Client: My target is an ATP-grasp fold amidoligase family protein from Segatella copri: MAENDLRDYKFFCFDGVPTYCQVISDRNTDEKIDFFDMQWEHLVGLVGLNDNVQNSEQDIPCPDSFLEMKLLAAKLANKLPFSRIDFYEINHRPYFGEITFFPADAFGSFRPMDWNDRMGDMITLNV

The starting binder is this antibody Fv: VH: QVQLQQSGPGLVKPSQTLSLTCAISGDSASILDATWNWIRQSPSRGLEWLGRISYSFTWRNDYALSVKSRITINPDTSKNQFSLQLNSVTPEDTAVYYCAREPLINGGRFEIWGQGTLVTVSS VL: DIQMTQSPSSLSASVGDRVTITCRASQTVKFVLAWYQQKPGKAPKLLIYAANNLESGVPSRFSGSGSGTDFTLTISSLQPEDFATYYCQQDFDGSTFGQGTKVEIK

A model of the two together, with the target as the first chain:
Amino acid sequence: MAENDLRDYKFFCFDGVPTYCQVISDRNTDEKIDFFDMQWEHLVGLVGLNDNVQNSEQDIPCPDSFLEMKLLAAKLANKLPFSRIDFYEINHRPYFGEITFFPADAFGSFRPMDWNDRMGDMITLNV
Amino acid sequence: QVQLQQSGPGLVKPSQTLSLTCAISGDSASILDATWNWIRQSPSRGLEWLGRISYSFTWRNDYALSVKSRITINPDTSKNQFSLQLNSVTPEDTAVYYCAREPLINGGRFEIWGQGTLVTVSS
Amino acid sequence: DIQMTQSPSSLSASVGDRVTITCRASQTVKFVLAWYQQKPGKAPKLLIYAANNLESGVPSRFSGSGSGTDFTLTISSLQPEDFATYYCQQDFDGSTFGQGTKVEIK
Repeated sequence: MAENDLRDYKFFCFDGVPTYCQVISDRNTDEKIDFFDMQWEHLVGLVGLNDNVQNSEQDIPCPDSFLEMKLLAAKLANKLPFSRIDFYEINHRPYFGEITFFPADAFGSFRPMDWNDRMGDMITLNV
Repeated sequence: QVQLQQSGPGLVKPSQTLSLTCAISGDSASILDATWNWIRQSPSRGLEWLGRISYSFTWRNDYALSVKSRITINPDTSKNQFSLQLNSVTPEDTAVYYCAREPLINGGRFEIWGQGTLVTVSS
Repeated sequence: DIQMTQSPSSLSASVGDRVTITCRASQTVKFVLAWYQQKPGKAPKLLIYAANNLESGVPSRFSGSGSGTDFTLTISSLQPEDFATYYCQQDFDGSTFGQGTKVEIK
């Protein structure tokens, strides 16, 4: 009946360290955005990308491959000041999708608004 | 080059356990660096994926629903091998059995296959 | 299980012909689709993965296309070594193979 959408798992990495995981759900119908820390604790109310997007109404389980995703994200981040490493989970395993290196391409308008400063403050420029 | 060499008996009686081994050899050919699969092929069923194992802090397995109650895939890291055990076999389990290597990252494909082992289940 | 149906089951073609083989999934497999070639007495050989990526060492006359439920393998100019059976395989949910397409010399 309804198609099963793949969740996007987007790892925000600062100085090569995975710090937050953005999850995008229900992209084709009623897109939801949730953020989790590296212990899979939900950052309730945090959303980005789009002013009209809400958190998922359902609990989002930790992906079976979460530990693998973290390890891969750290390796791919390669100690850059910022990178975002995107995965799908297919058959309980990570499937690497995309790397984003520039904060402007990875960040939208976060809500609550103070997160725009919190995220930005984690970026260290060594030039 | 990674090579897969299969071994095990070609004849098994009904209700017994089918056991096969796949040895991994070659440059950079660690059992820890990939996902390892068993696939079988018969005229009646065609190609049929049976299951896989991979290592991520612990060994994980994923078994096809059709055989999940009867199948076990085990690693042997000291010998760089992995095995298939299929319990309570019937003539429907007669097939050529293949082991296969799947990339650990962005998998979903079987890039290197063993030579195949014909296993006949017959009284 | 996701069922994979190939068309045609067999075909006859001449060297130099353009050959297309289709694979249809009973539900979406997104992009997680591979194609294999198998000759008698041999294990399958990977040709295409993730719908359209050519495996290393595979001739460029092979190409794949499609997404979701409908996929195509194309051989742009059939060579004598291409007479074989071809299989699609999904790995989106479990793993399932098509029943095969036999390509014979005319």

Where does it sit?

Consultant: Every structure and binding outcome here is a computational prediction, with no assay behind it. HC and LC mark the antibody's heavy and light chains, unprefixed residues are the target's, and numbering is sequential along each chain.

The site spans a helix carrying E68, L71 and L72, the N-terminal loop around L6, and two strands carrying Y88, I90, R93, Y95 and F96, with N91 in the turn between them. CDR-H2 faces the helix, while CDR-H3, CDR-L1 and CDR-L3 surround the strands and turn.

Client: Take that design as the template. Would LC D93Y be considered an affinity-maturing swap?

Consultant: Yes, it is predicted to mature affinity. The aspartate in CDR-L3 only grazes N91, whereas tyrosine rests against M1. Its ring probably offers methionine a better nonpolar surface. This mutant becomes the template.

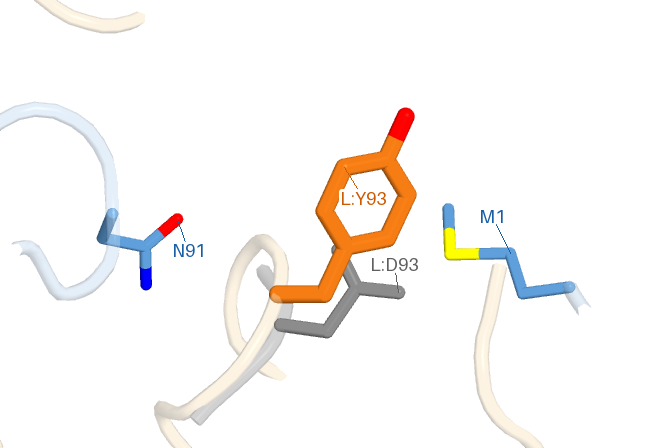
LC D93Y is shown with the old side chain in gray, the new one in orange, and target M1 and N91 in blue. These views use one predicted model apiece and draw its polar contacts as dashes; only those that persist from model to model count as bonds in the text.

Client: How would you characterise the impact of LC D91Y on the bound state?

Consultant: The modelled bound state is greatly destabilised. This CDR-L3 aspartate makes a backbone hydrogen bond to N91 and a salt bridge with R93. Tyrosine merely brushes I90 and N91, and HC E102 also loses its bridge to R93. Despite some new contacts elsewhere, a bulky neutral ring seems to disrupt this polar cluster.

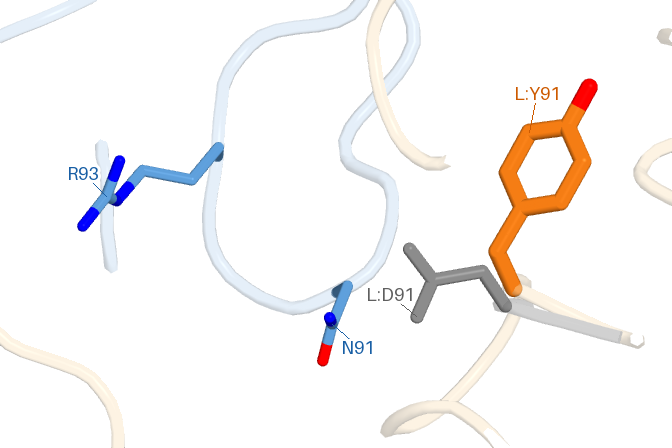
LC D91Y is shown beside target N91 and R93.

Client: Suppose LC G94Q is introduced. What happens to binding?

Consultant: It is expected to weaken. Glycine's backbone hydrogen bond to N91 gives way to a glancing contact, and a new backbone bond from LC Y93 to N91 does not compensate. CDR-L3 may need glycine's small size or flexibility to approach the turn.

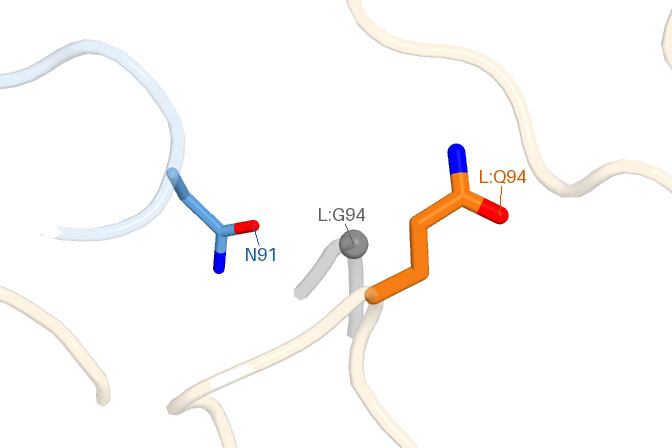
LC G94Q is shown beside target N91.

Client: Does the mutant with HC E102W and LC G94N outperform the template?

Consultant: No, it is predicted to underperform badly. No reliable bound arrangement emerges, so its contacts are unknown. The swaps remove the CDR-H3 charge that pairs with R93 and the glycine that bonds to N91, and either could matter.

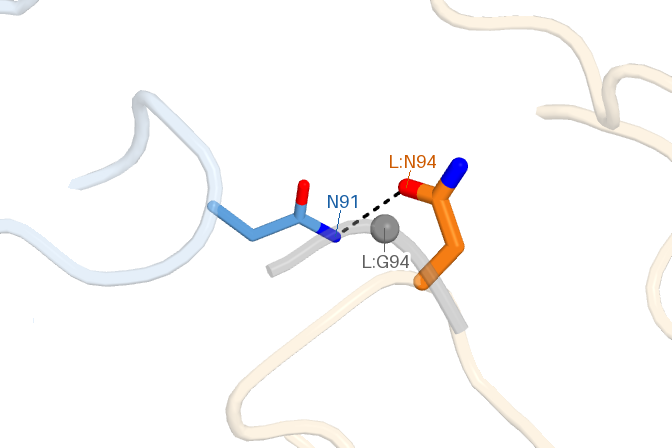
LC G94N, one swap of the pair, is shown with target N91.

Client: Is complex formation favoured or disfavoured by LC K30R?

Consultant: Neither; computed binding is about the same. The CDR-L1 lysine forms a salt bridge with D5 and leans on L6. Arginine keeps only the L6 contact, which suggests the bridge contributes little. The template keeps lysine.

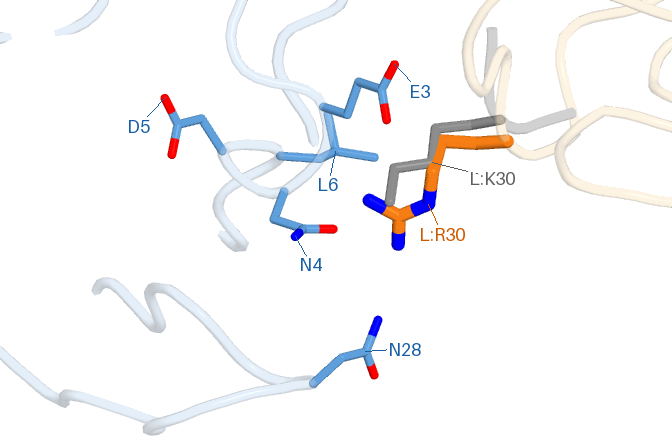
LC K30R is shown with target E3, N4, D5, L6 and N28.

Client: What consequence do HC R52Q and LC G94A together have?

Consultant: Predicted binding becomes much weaker. In the template, HC R52 in CDR-H2 lies against R93 despite their like charges, and LC G94 bonds to N91. The mutant cannot be placed with confidence. Losing glycine is a plausible cause, given LC G94Q, but the two effects cannot be separated.

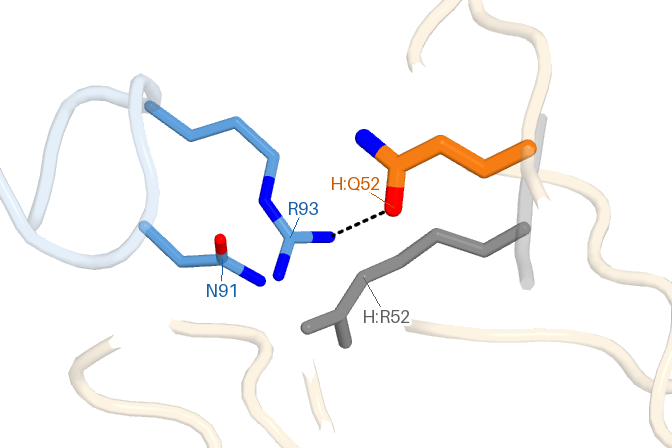
HC R52Q, one swap of the pair, is shown with target N91 and R93.

Client: Would HC N106Q with LC F31R mature affinity?

Consultant: No, the pair sharply erodes predicted affinity. HC N106 in CDR-H3 lies against Y95 and F96 and hydrogen bonds to the F96 backbone, while LC F31 in CDR-L1 covers Y88, I90 and Y95. The mutant has no dependable pose. A longer amide might misplace the bond, and a charged arginine might suit that hydrophobic patch poorly.

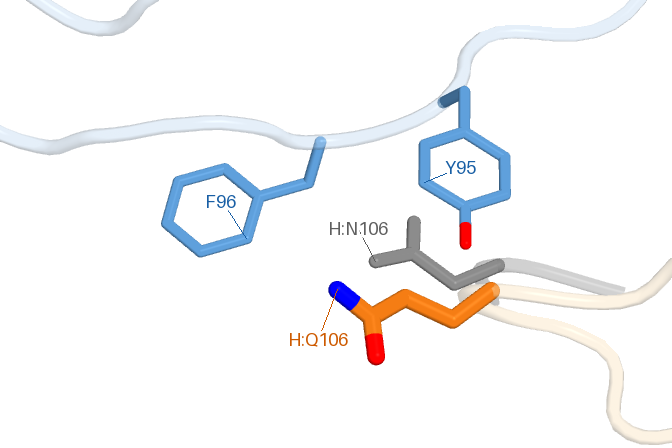
HC N106Q, laid onto the template's pose, is shown with target Y95 and F96.

Client: How does LC D91L affect the bound state?

Consultant: It is predicted to be strongly destabilised. Leucine hardly reaches I90 and N91 and gives up aspartate's bonds to N91 and R93. The HC E102 bridge goes too, and new hydrogen bonds from HC R52 and HC S54 bring no rescue. With tyrosine also failing, the position appears to prefer a small polar side chain.

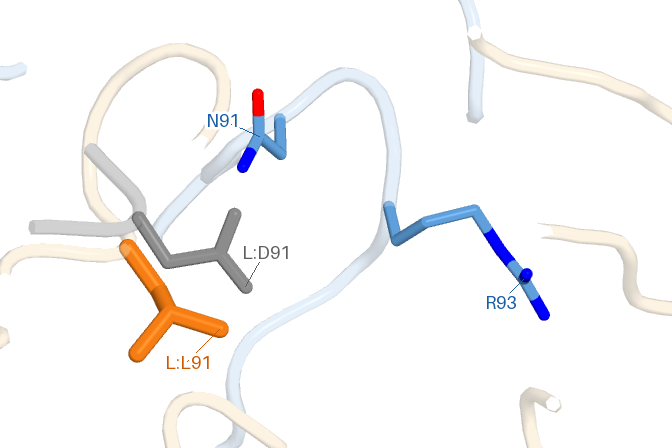
LC D91L is shown beside target N91 and R93.

Client: Suppose HC S56G and LC F92K go in together. What happens?

Consultant: Binding is expected to weaken severely, and the bound geometry is uncertain. Glycine removes the CDR-H2 serine that hydrogen bonds to E68, while lysine puts a charge where a CDR-L3 ring meets the nonpolar L6. Either change could be costly.

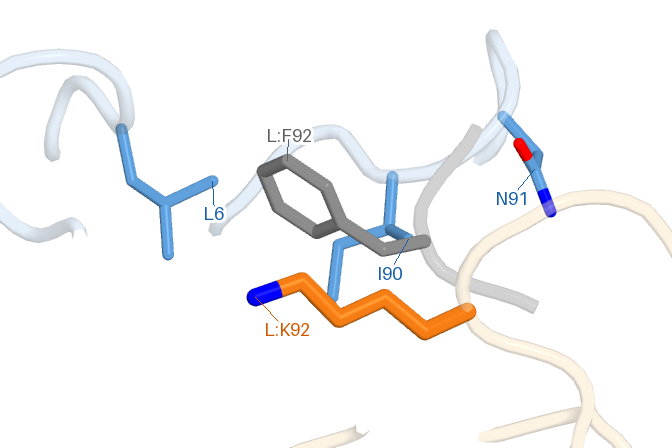
LC F92K, one swap of the pair, is shown with target L6, I90 and N91.

Client: Does the mutant with HC S56R and LC K30E outperform the template?

Consultant: Yes, it outperforms in predicted binding. HC R56 replaces serine's hydrogen bond to E68 with a salt bridge, although HC R60 loses its own bridge there. LC E30 gives up the D5 bridge but stays against L6. Pairing arginine with the acidic E68 may explain the gain, but neither swap appears alone. Both enter the template.

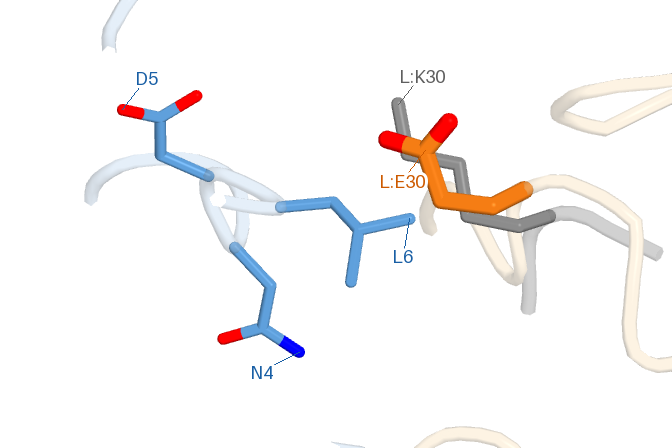
LC K30E, one swap of the pair, is shown with target N4, D5 and L6.

Client: Is complex formation favoured or disfavoured by HC G108F with HC R109Y?

Consultant: Favoured, according to the prediction. The CDR-H3 glycine scarcely meets R93, whereas phenylalanine spreads over I90, N91, R93 and Y95. HC position 109 has no consistent target contact before or after.

The pose shifts: HC F57 reaches L72 and HC R60 regains E68, while HC R56 nears the like charge of R93. HC I105 leaves L72, HC R52 stops resting on R93, and LC D91 loses its salt bridge. The ring plausibly fills unused space, though an indirect contribution from the tyrosine remains possible. The template takes both.

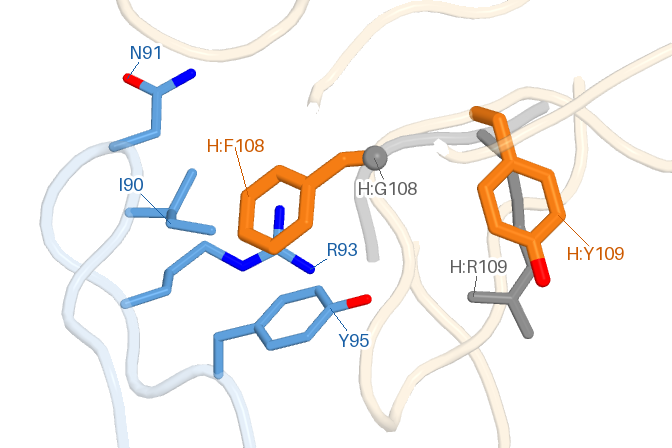
HC G108F and HC R109Y are shown with target I90, N91, R93 and Y95.

Client: What consequence do HC R60G and LC F92L have for binding?

Consultant: Modelled binding becomes far weaker. Glycine in CDR-H2 abandons the bridge to E68. Leucine keeps the backbone bond to N91 but moves from L6 to I90. Although LC F31 picks up L6, both LC D91 and LC G94 lose their backbone bonds to N91. The damage could arise at the helix, the turn or both.

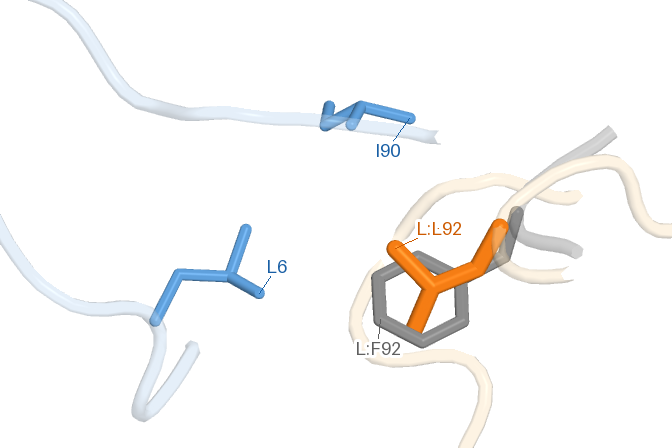
LC F92L, one swap of the pair, is shown with target L6 and I90.

Client: Would LC V32Y with LC G94S count as affinity-maturing?

Consultant: No, computed affinity erodes steeply. Tyrosine in CDR-L1 keeps valine's I90 contact and adds Y95, but LC F31 loses I90 and HC F108 loses N91. Serine also forfeits glycine's backbone bond to N91. The larger side chains may crowd out useful neighbours.

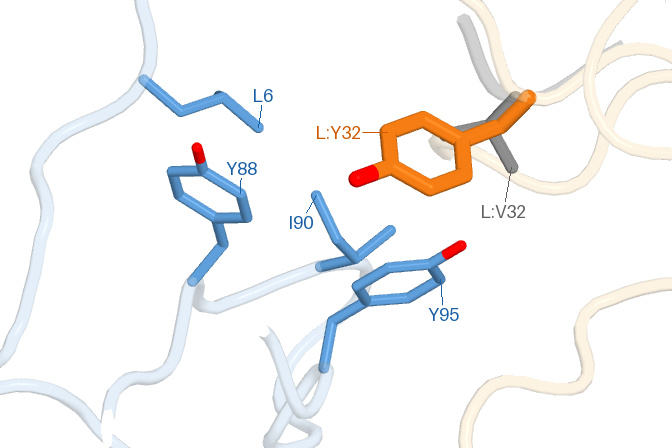
LC V32Y, one swap of the pair, is shown with target L6, Y88, I90 and Y95.

Client: How would you characterise the bound state with HC R52S?

Consultant: Its predicted stability is essentially unaltered. Serine makes no lasting target contact but removes a positive charge near R93, and LC D91 recovers its bridge to that residue. The contacts do not explain why this brings no gain. The template keeps arginine.

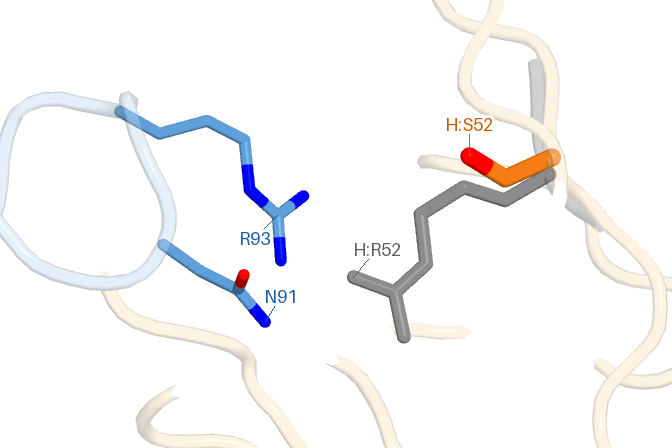
HC R52S is shown beside target N91 and R93.

Client: Suppose HC N106P and LC F92M are introduced. What happens to binding?

Consultant: It is expected to weaken greatly. Proline retains Y95 but, unable to donate a hydrogen bond, loses F96. Methionine only skims L6, I90 and N91, and the hydrogen bonds from LC positions 91, 92 and 94 to N91 disappear. New HC contacts to N91, R93 and L72 apparently cannot replace them.

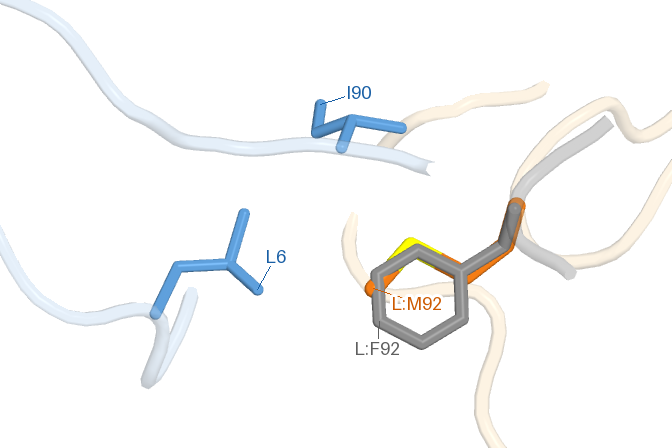
LC F92M, one swap of the pair, is shown with target L6 and I90.

Client: Which design comes out best overall?

Consultant: The template carrying LC D93Y, LC K30E, HC S56R, HC G108F and HC R109Y. Its predicted binding is far better than the starting design's, with moderate confidence in the interface.

Its sequence is: VH: QVQLQQSGPGLVKPSQTLSLTCAISGDSASILDATWNWIRQSPSRGLEWLGRISYRFTWRNDYALSVKSRITINPDTSKNQFSLQLNSVTPEDTAVYYCAREPLINGFYFEIWGQGTLVTVSS VL: DIQMTQSPSSLSASVGDRVTITCRASQTVEFVLAWYQQKPGKAPKLLIYAANNLESGVPSRFSGSGSGTDFTLTISSLQPEDFATYYCQQDFYGSTFGQGTKVEIK

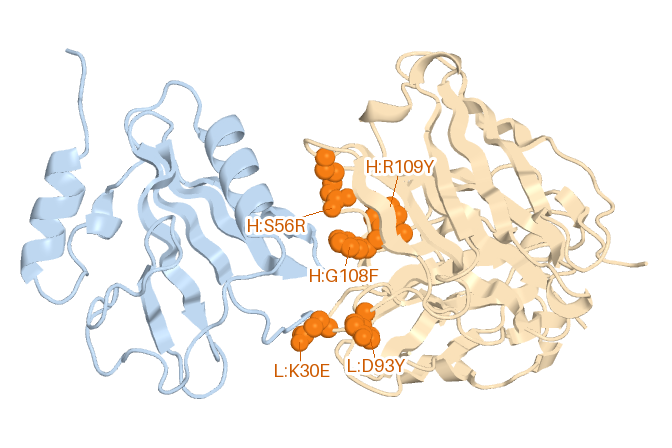
The whole final complex is shown with the target in pale blue, the binder in pale orange, and side chains that differ from the start as orange spheres.

Client: So what does this target want from a binder?

Consultant: The predictions favour a CDR-L3 backbone that hydrogen bonds to N91, with aspartate at LC 91, phenylalanine at LC 92 against L6, and glycine at LC 94. Tyrosine is preferred to aspartate at LC 93, although its M1 contact is not evident in the final complex.

On the strands, they favour aromatic rings at LC 31 and HC 108, a compact valine at LC 32, an acid at HC 102 facing R93, and asparagine at HC 106 for the F96 backbone. On the helix, arginines at HC 56 and HC 60 pair with E68 while HC F57 covers L71 and L72. These strand and helix preferences rest on paired swaps or contacts alone, so they are less certain.

LC 30 and HC 52 appear more tolerant. The predictions argue most directly against bulky hydrophobic residues at LC 91 and added side chains at LC 94, and more broadly against gaining contacts at the expense of CDR-L3's hydrogen bonds to N91.